Nanobody mutations at a site on a cyclic nucleotide-binding domain-containing protein

An arginine on one strand of the target was the site's most distinctive residue, hydrogen-bonding to both side-chain and backbone atoms of the starting nanobody's CDR3 loop. The target was a cyclic nucleotide-binding domain-containing protein from Nitrospinaceae, possibly represented by a single domain. Every structure and binding outcome here came from computation, and nothing was measured.

Target sequence: MDNHFITFNKDEIIFLEGQSSDCAYIIESGKVGIYREDSLGNRFLVRELGNKELFGEMSLIDKYPRSATAIALKNTRCMIVERSRFDYMTKFHPHFTVSLIKSLTERLRATIARLNKAEPSRKGGLAIKTTVSDYYDIKGG

Starting nanobody: QVQLQESGGGLVQPGGSLRLSCAASGSIDGILGRGWYRQPPGKQREWVATIFANGKTQYADSVKGRFAISRDNAKNTVYLQMNDLKPEDTAVYYCNAHTRLWNSWGQGTQVTVSS

Computed backbone of the complex, before any changes:
Amino acid sequence: MDNHFITFNKDEIIFLEGQSSDCAYIIESGKVGIYREDSLGNRFLVRELGNKELFGEMSLIDKYPRSATAIALKNTRCMIVERSRFDYMTKFHPHFTVSLIKSLTERLRATIARLNKAEPSRKGGLAIKTTVSDYYDIKGG
Amino acid sequence: QVQLQESGGGLVQPGGSLRLSCAASGSIDGILGRGWYRQPPGKQREWVATIFANGKTQYADSVKGRFAISRDNAKNTVYLQMNDLKPEDTAVYYCNAHTRLWNSWGQGTQVTVSS
Repeated sequence: MDNHFITFNKDEIIFLEGQSSDCAYIIESGKVGIYREDSLGNRFLVRELGNKELFGEMSLIDKYPRSATAIALKNTRCMIVERSRFDYMTKFHPHFTVSLIKSLTERLRATIARLNKAEPSRKGGLAIKTTVSDYYDIKGG
Repeated sequence: QVQLQESGGGLVQPGGSLRLSCAASGSIDGILGRGWYRQPPGKQREWVATIFANGKTQYADSVKGRFAISRDNAKNTVYLQMNDLKPEDTAVYYCNAHTRLWNSWGQGTQVTVSS
């Protein structure tokens, strides 16, 4: 079988922010919550994901640790997308690649909007580094 | 709210071993996983190991085969057995506990691997 599937019970952690990674997931059935945390350890739901949606892909794109925590919100079955398959899809399936670009663009626009609102007087766009606050990540969902 | 208390850090020579402990007290309901992160000098905090509520364990590639995470549910304690320690394992080690809405952290314990 060329496809590998995994199931998660409600409330199981799929991956944690900061973990190393070599795969992404596509939801076949179920629901996944994507969470970020602030500097105090509070978690905020960024997105809820349903059937046919991809998650966990950022670590495959930029090779950094997981940027968020993913938790199953109900019994969930996912297809595992290993790095080699992810690379194949981005190279040979333009609609997949366009979907990734659109998702990243939306996240970027939301971050810019938060930065402009939070510190409009700051030159250079680095205002988020003068506060310990992580507000720009909370509103992305 | 859960409170976490780390212990077991110290100075050890390369090749040596240490066992870290992380005792949890307070509200422990809803914990989905517990783990260890570390912050090497001058670097950002990095993930080391996690034990999930179902008993599954995961490790960073840099510690696989040398570190083992385990738990004692009766004592609400998670352990990190660190073997074959190397100078690059020098860091402040933090334990944590995950719920859906919180990631609670301990205060950290220093591990120094030096000849």

Numbering is sequential along each chain and follows no antibody scheme. The arginine, R43, bonded to the binder's H98 side chain and the backbone of T99 and L101, while binder N103 bonded to target E37 and G41. Binder L32, T50, F52 and H98 covered a nonpolar patch around target I13 and L16. Binder Y37 and Q58 bonded to the target's E17 backbone and Q19, respectively. All mutations below were in the binder.

1. F52M, R100E and N103S gave a far lower predicted affinity than the starting design. The original residues had contacted target I13, Y35, E37 and G41, but the variant could not be placed reliably on the target, leaving no new contacts to explain the drop. The starting design was retained.

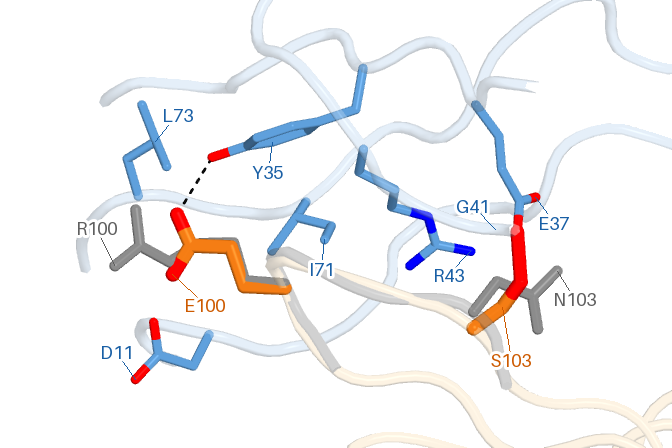
R100E and N103S near target D11, Y35, E37 and R43, with old side chains in gray, new ones in orange and target residues in blue. Dashes in these pictures mark polar contacts in a single prediction; some don't hold up in repeat predictions, and the text doesn't count them.

2. With L32K, G33A and N103S, predicted affinity was higher, and this became the best design so far. S103 preserved the hydrogen bond to target E37 and the backbone pairing with G41, though not asparagine's packing against E37. K32 still lay against target D11 and I13 but left I71, and A33 grazed L16 as well as I13. Elsewhere, binder T50 exchanged packing on target L16 for a hydrogen bond to Q19, W47 reached target S20, and the W102 backbone bonded to target R43. Binder H98 lost its contact with I13, and R100 with Y35. The added hydrogen bonds may have outweighed the lost packing, but no single mutation could be credited.

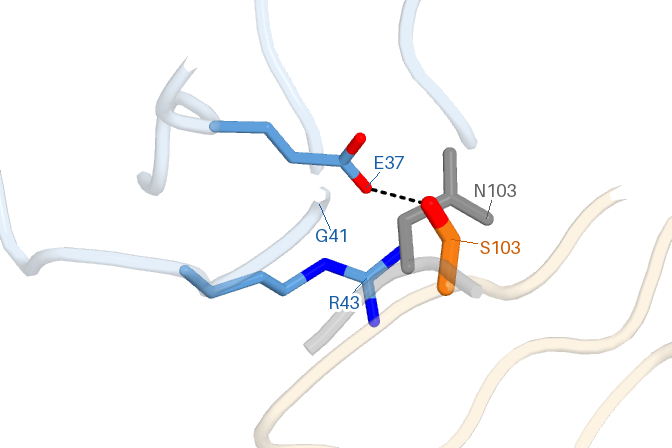
N103S beside target E37, G41 and R43.

3. T99Y, R100H, W102D and S103T lowered predicted affinity relative to variant 2 and were discarded. Y99 kept its backbone bond to target R43, while H100 and T103 added hydrogen bonds, including to Y35 and R43. However, R100's salt bridge with target D11 gave way to a hydrogen bond, D102 lost the backbone bond to R43, and binder K32 left D11. The new polar contacts apparently did not compensate.

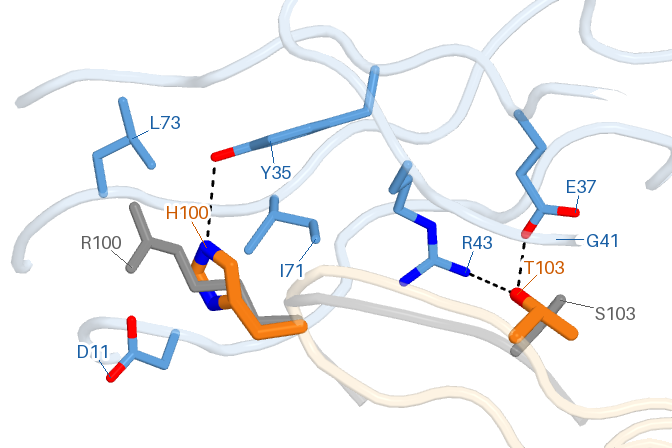
R100H and S103T with target D11, Y35, E37 and R43.

4. For T50I, F52N and S103D, predicted affinity was much lower than for variant 2, and no dependable complex emerged. Isoleucine could not have supplied T50's hydrogen bond to target Q19, and asparagine lacked the ring that had rested on I13. Aspartate would also have brought negative charge toward target E37. Any of these could have contributed.

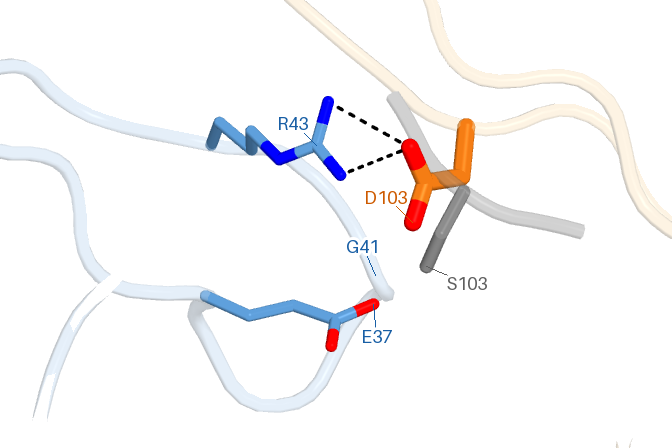
S103D with target E37, G41 and R43.

5. The combination of K32H, F52I, H98Q and W102Q had far lower predicted affinity than variant 2. The replaced residues had packed against target D11, I13 and L16 and bonded to R43. With the variant's position on the target uncertain, the cause remained unresolved.

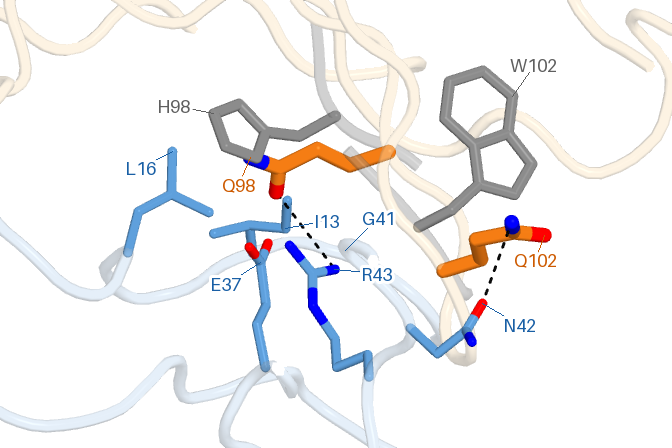
H98Q and W102Q near target I13, L16, N42 and R43.

6. H98W, T99E, W102D and S103Y also left predicted affinity far lower, with no trustworthy binding geometry. H98 and S103 had hydrogen-bonded to target R43 and E37, respectively. Larger rings may have fitted these polar positions poorly, although the added acids could also have mattered.

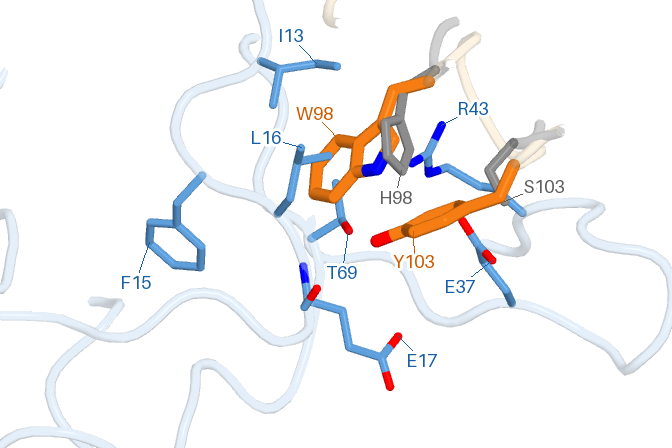
H98W and S103Y, overlaid on the earlier design's pose, near target L16, E37 and R43.

7. After H98Y, W102L and S103Y, predicted affinity was again much lower and the binding geometry undetermined. This variant enlarged the same partners of target R43 and E37 without adding acids, which supported crowding as an explanation but did not prove it. Variant 2 remained the best design so far.

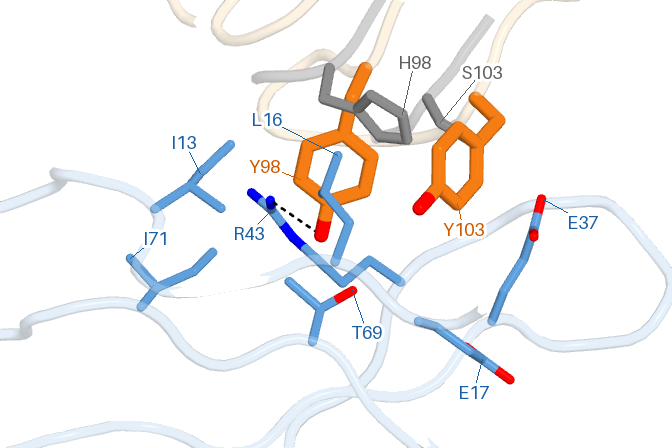
H98Y and S103Y among target I13, L16, E37 and R43.

8. R100L and W102R raised predicted affinity above that of variant 2, and both were carried forward. L100 gave up the salt bridge with target D11 but packed against D11 and I71. R102 kept the backbone bond to target R43 and added hydrogen bonds to N42 and the L40 backbone, a role suited to arginine's long reach and donor groups. Binder K32 no longer packed against D11. The salt bridge thus appeared dispensable, at least alongside these new contacts.

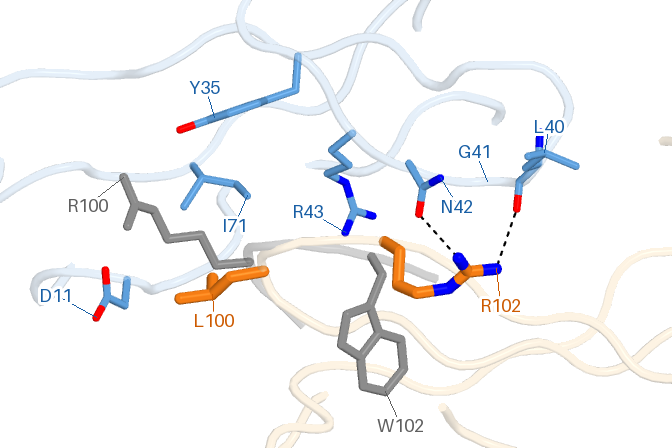
R100L and R102 from W102R with target D11, L40, N42, R43 and I71.

9. A33V and T50I produced a lower predicted affinity than variant 8 and were not kept. V33 pressed against target I13 and L16, which alanine had only brushed, and I50 traded the Q19 hydrogen bond for packing on L16. Meanwhile, binder F52 lost I13, and Y37 lost its bond to the target's E17 backbone. Extra nonpolar bulk may have displaced these neighbours.

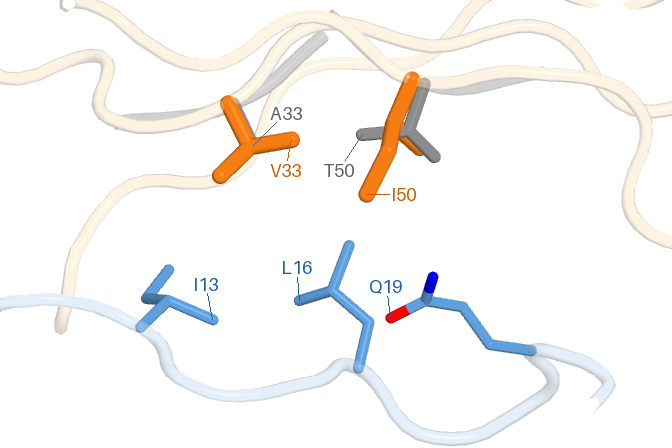
A33V and T50I beside target I13, L16 and Q19.

10. With L100F and S103K, predicted affinity fell far below that of variant 8. F100 contacted target Y35 in place of D11, kept I71 and gained a backbone bond to R43. K103 formed a salt bridge with target E37 but lost the backbone pairing with G41. Binder R102 lost its bonds to L40 and R43, and Y37 its bond to E17. Complementary charge seemingly could not offset this wider disturbance.

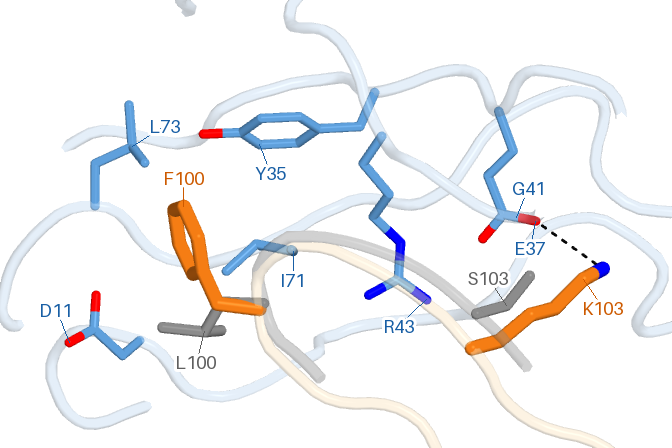
L100F and S103K with target Y35, E37, G41 and I71.

11. K32Y, F52L and R102K resulted in a much lower predicted affinity than variant 8. Y32 stayed against target I13 and added a hydrogen bond to R43, but L52 made no persistent contact where phenylalanine had covered I13. K102 merely rested on target G41, without arginine's bonds to L40, N42 and R43, suggesting that positive charge alone was insufficient there.

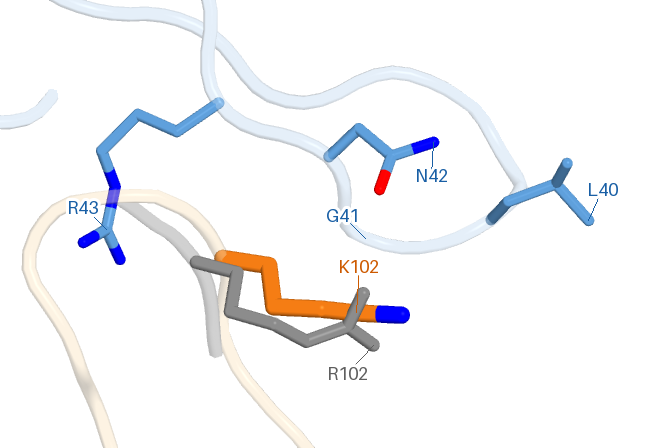
R102K alongside target L40, G41, N42 and R43.

12. T99I, L100F and L101R likewise made predicted affinity far lower. Positions 99 and 101 kept their backbone bonds to target R43, while F100 left D11 to lie against Y35, I71 and L73. Binder Y37 lost its bond to target E17, and R102 its bond to N42. The larger side chains may have shifted how the nanobody sat.

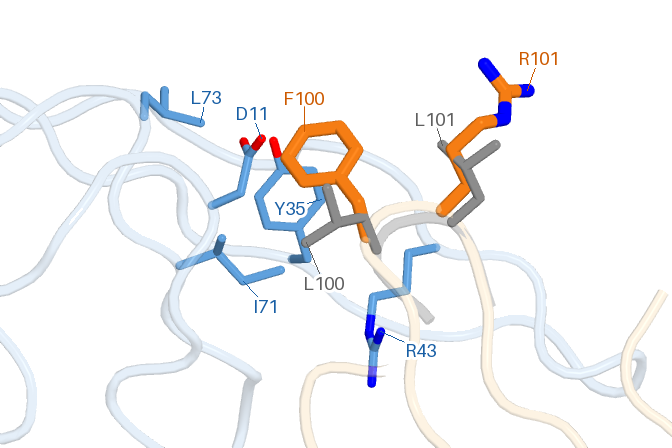
L100F and L101R near target Y35, R43, I71 and L73.

13. For A33Y, Q58T, R102Q and S103D, predicted affinity was far lower than for variant 8. The old residues had skimmed target I13 and L16 and bonded to Q19, E37 and the L40 to R43 stretch. No reliable complex was obtained, so contacts could not identify the responsible mutation.

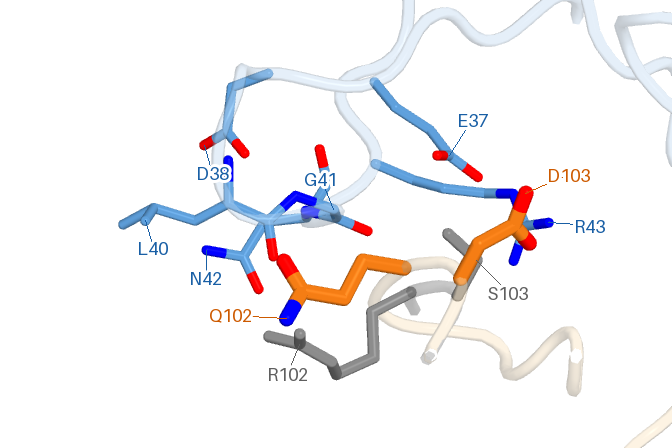
R102Q and S103D, overlaid on the earlier design's pose, with target E37, L40, N42 and R43.

14. L100F paired with S103D sharply lowered predicted affinity, leaving variant 8 as the best design so far. F100 packed on target Y35 instead of D11 and I71. D103 made a salt bridge with target R43, but lost serine's bonds and sat close to the similarly charged E37, probably causing repulsion. The bonds from binder Y37 to E17 and from the R102 backbone to R43 also disappeared.

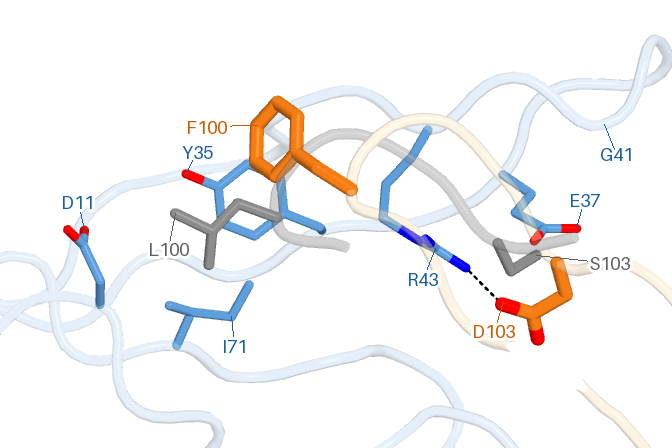
S103D and L100F with target D11, Y35, E37 and R43.

15. F52Y, H98N, T99P and L101T gave a higher predicted affinity than variant 8 and were kept. Y52 still packed on target I13 and added a hydrogen bond to Q19, consistent with its new hydroxyl. N98 reproduced histidine's contacts with target L16 and R43. P99 and T101 maintained their backbone bonds to R43, and binder L100 gained one. Proline may have steadied the loop, but the individual contributions were not separated.

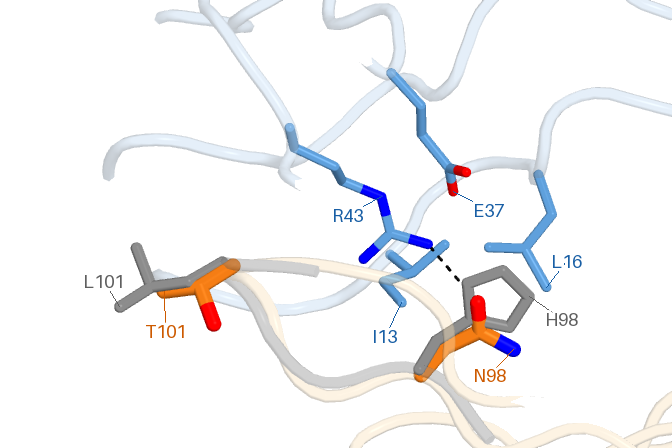
H98N and L101T near target I13, L16, E37 and R43.

Variant 15 was the best design overall, with a far higher predicted affinity than the start and a confidently modelled interface. It carried L32K, G33A, F52Y, H98N, T99P, R100L, L101T, W102R and N103S. One possible repulsion remained untested, between binder D61 and target D22.

Final nanobody: QVQLQESGGGLVQPGGSLRLSCAASGSIDGIKARGWYRQPPGKQREWVATIYANGKTQYADSVKGRFAISRDNAKNTVYLQMNDLKPEDTAVYYCNANPLTRSSWGQGTQVTVSS

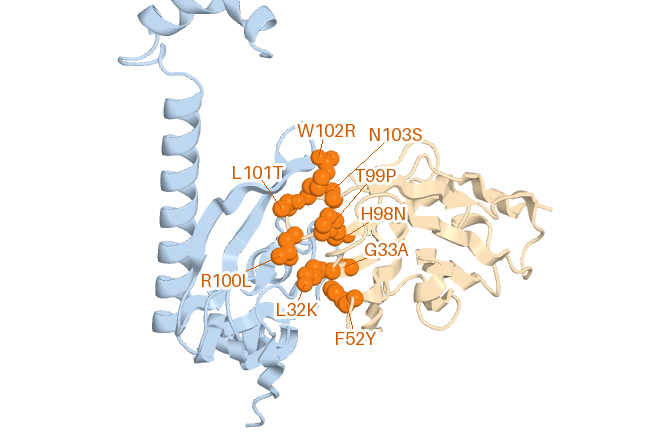
The whole final complex, with the target in pale blue, the binder in pale orange and side chains that differ from the start as orange spheres.

The predictions favored a binder whose backbone at positions 99 to 102 hydrogen-bonded to target R43. Around this core, they favored asparagine or histidine at 98 for target L16 and R43, leucine at 100 against D11 and I71, arginine at 102 for L40 and N42, and a small, neutral serine at 103 for E37. Outside CDR3, the preferred design had lysine at 32 and an aromatic ring at 52 over target I13, with a small residue at 33. Its polar T50, Y52 and Q58 side chains engaged target Q19, and its Y37 bonded to the E17 backbone.

Because mutations came in groups, the features to avoid were associations only. Lower predicted affinity accompanied nonaromatic residues at 52, larger rings at 98, phenylalanine at 100, charge or bulk at 103, and added nonpolar bulk at 33 and 50. Extra packing was repeatedly disfavored when it came with the loss of the hydrogen bond between binder Y37 and target E17.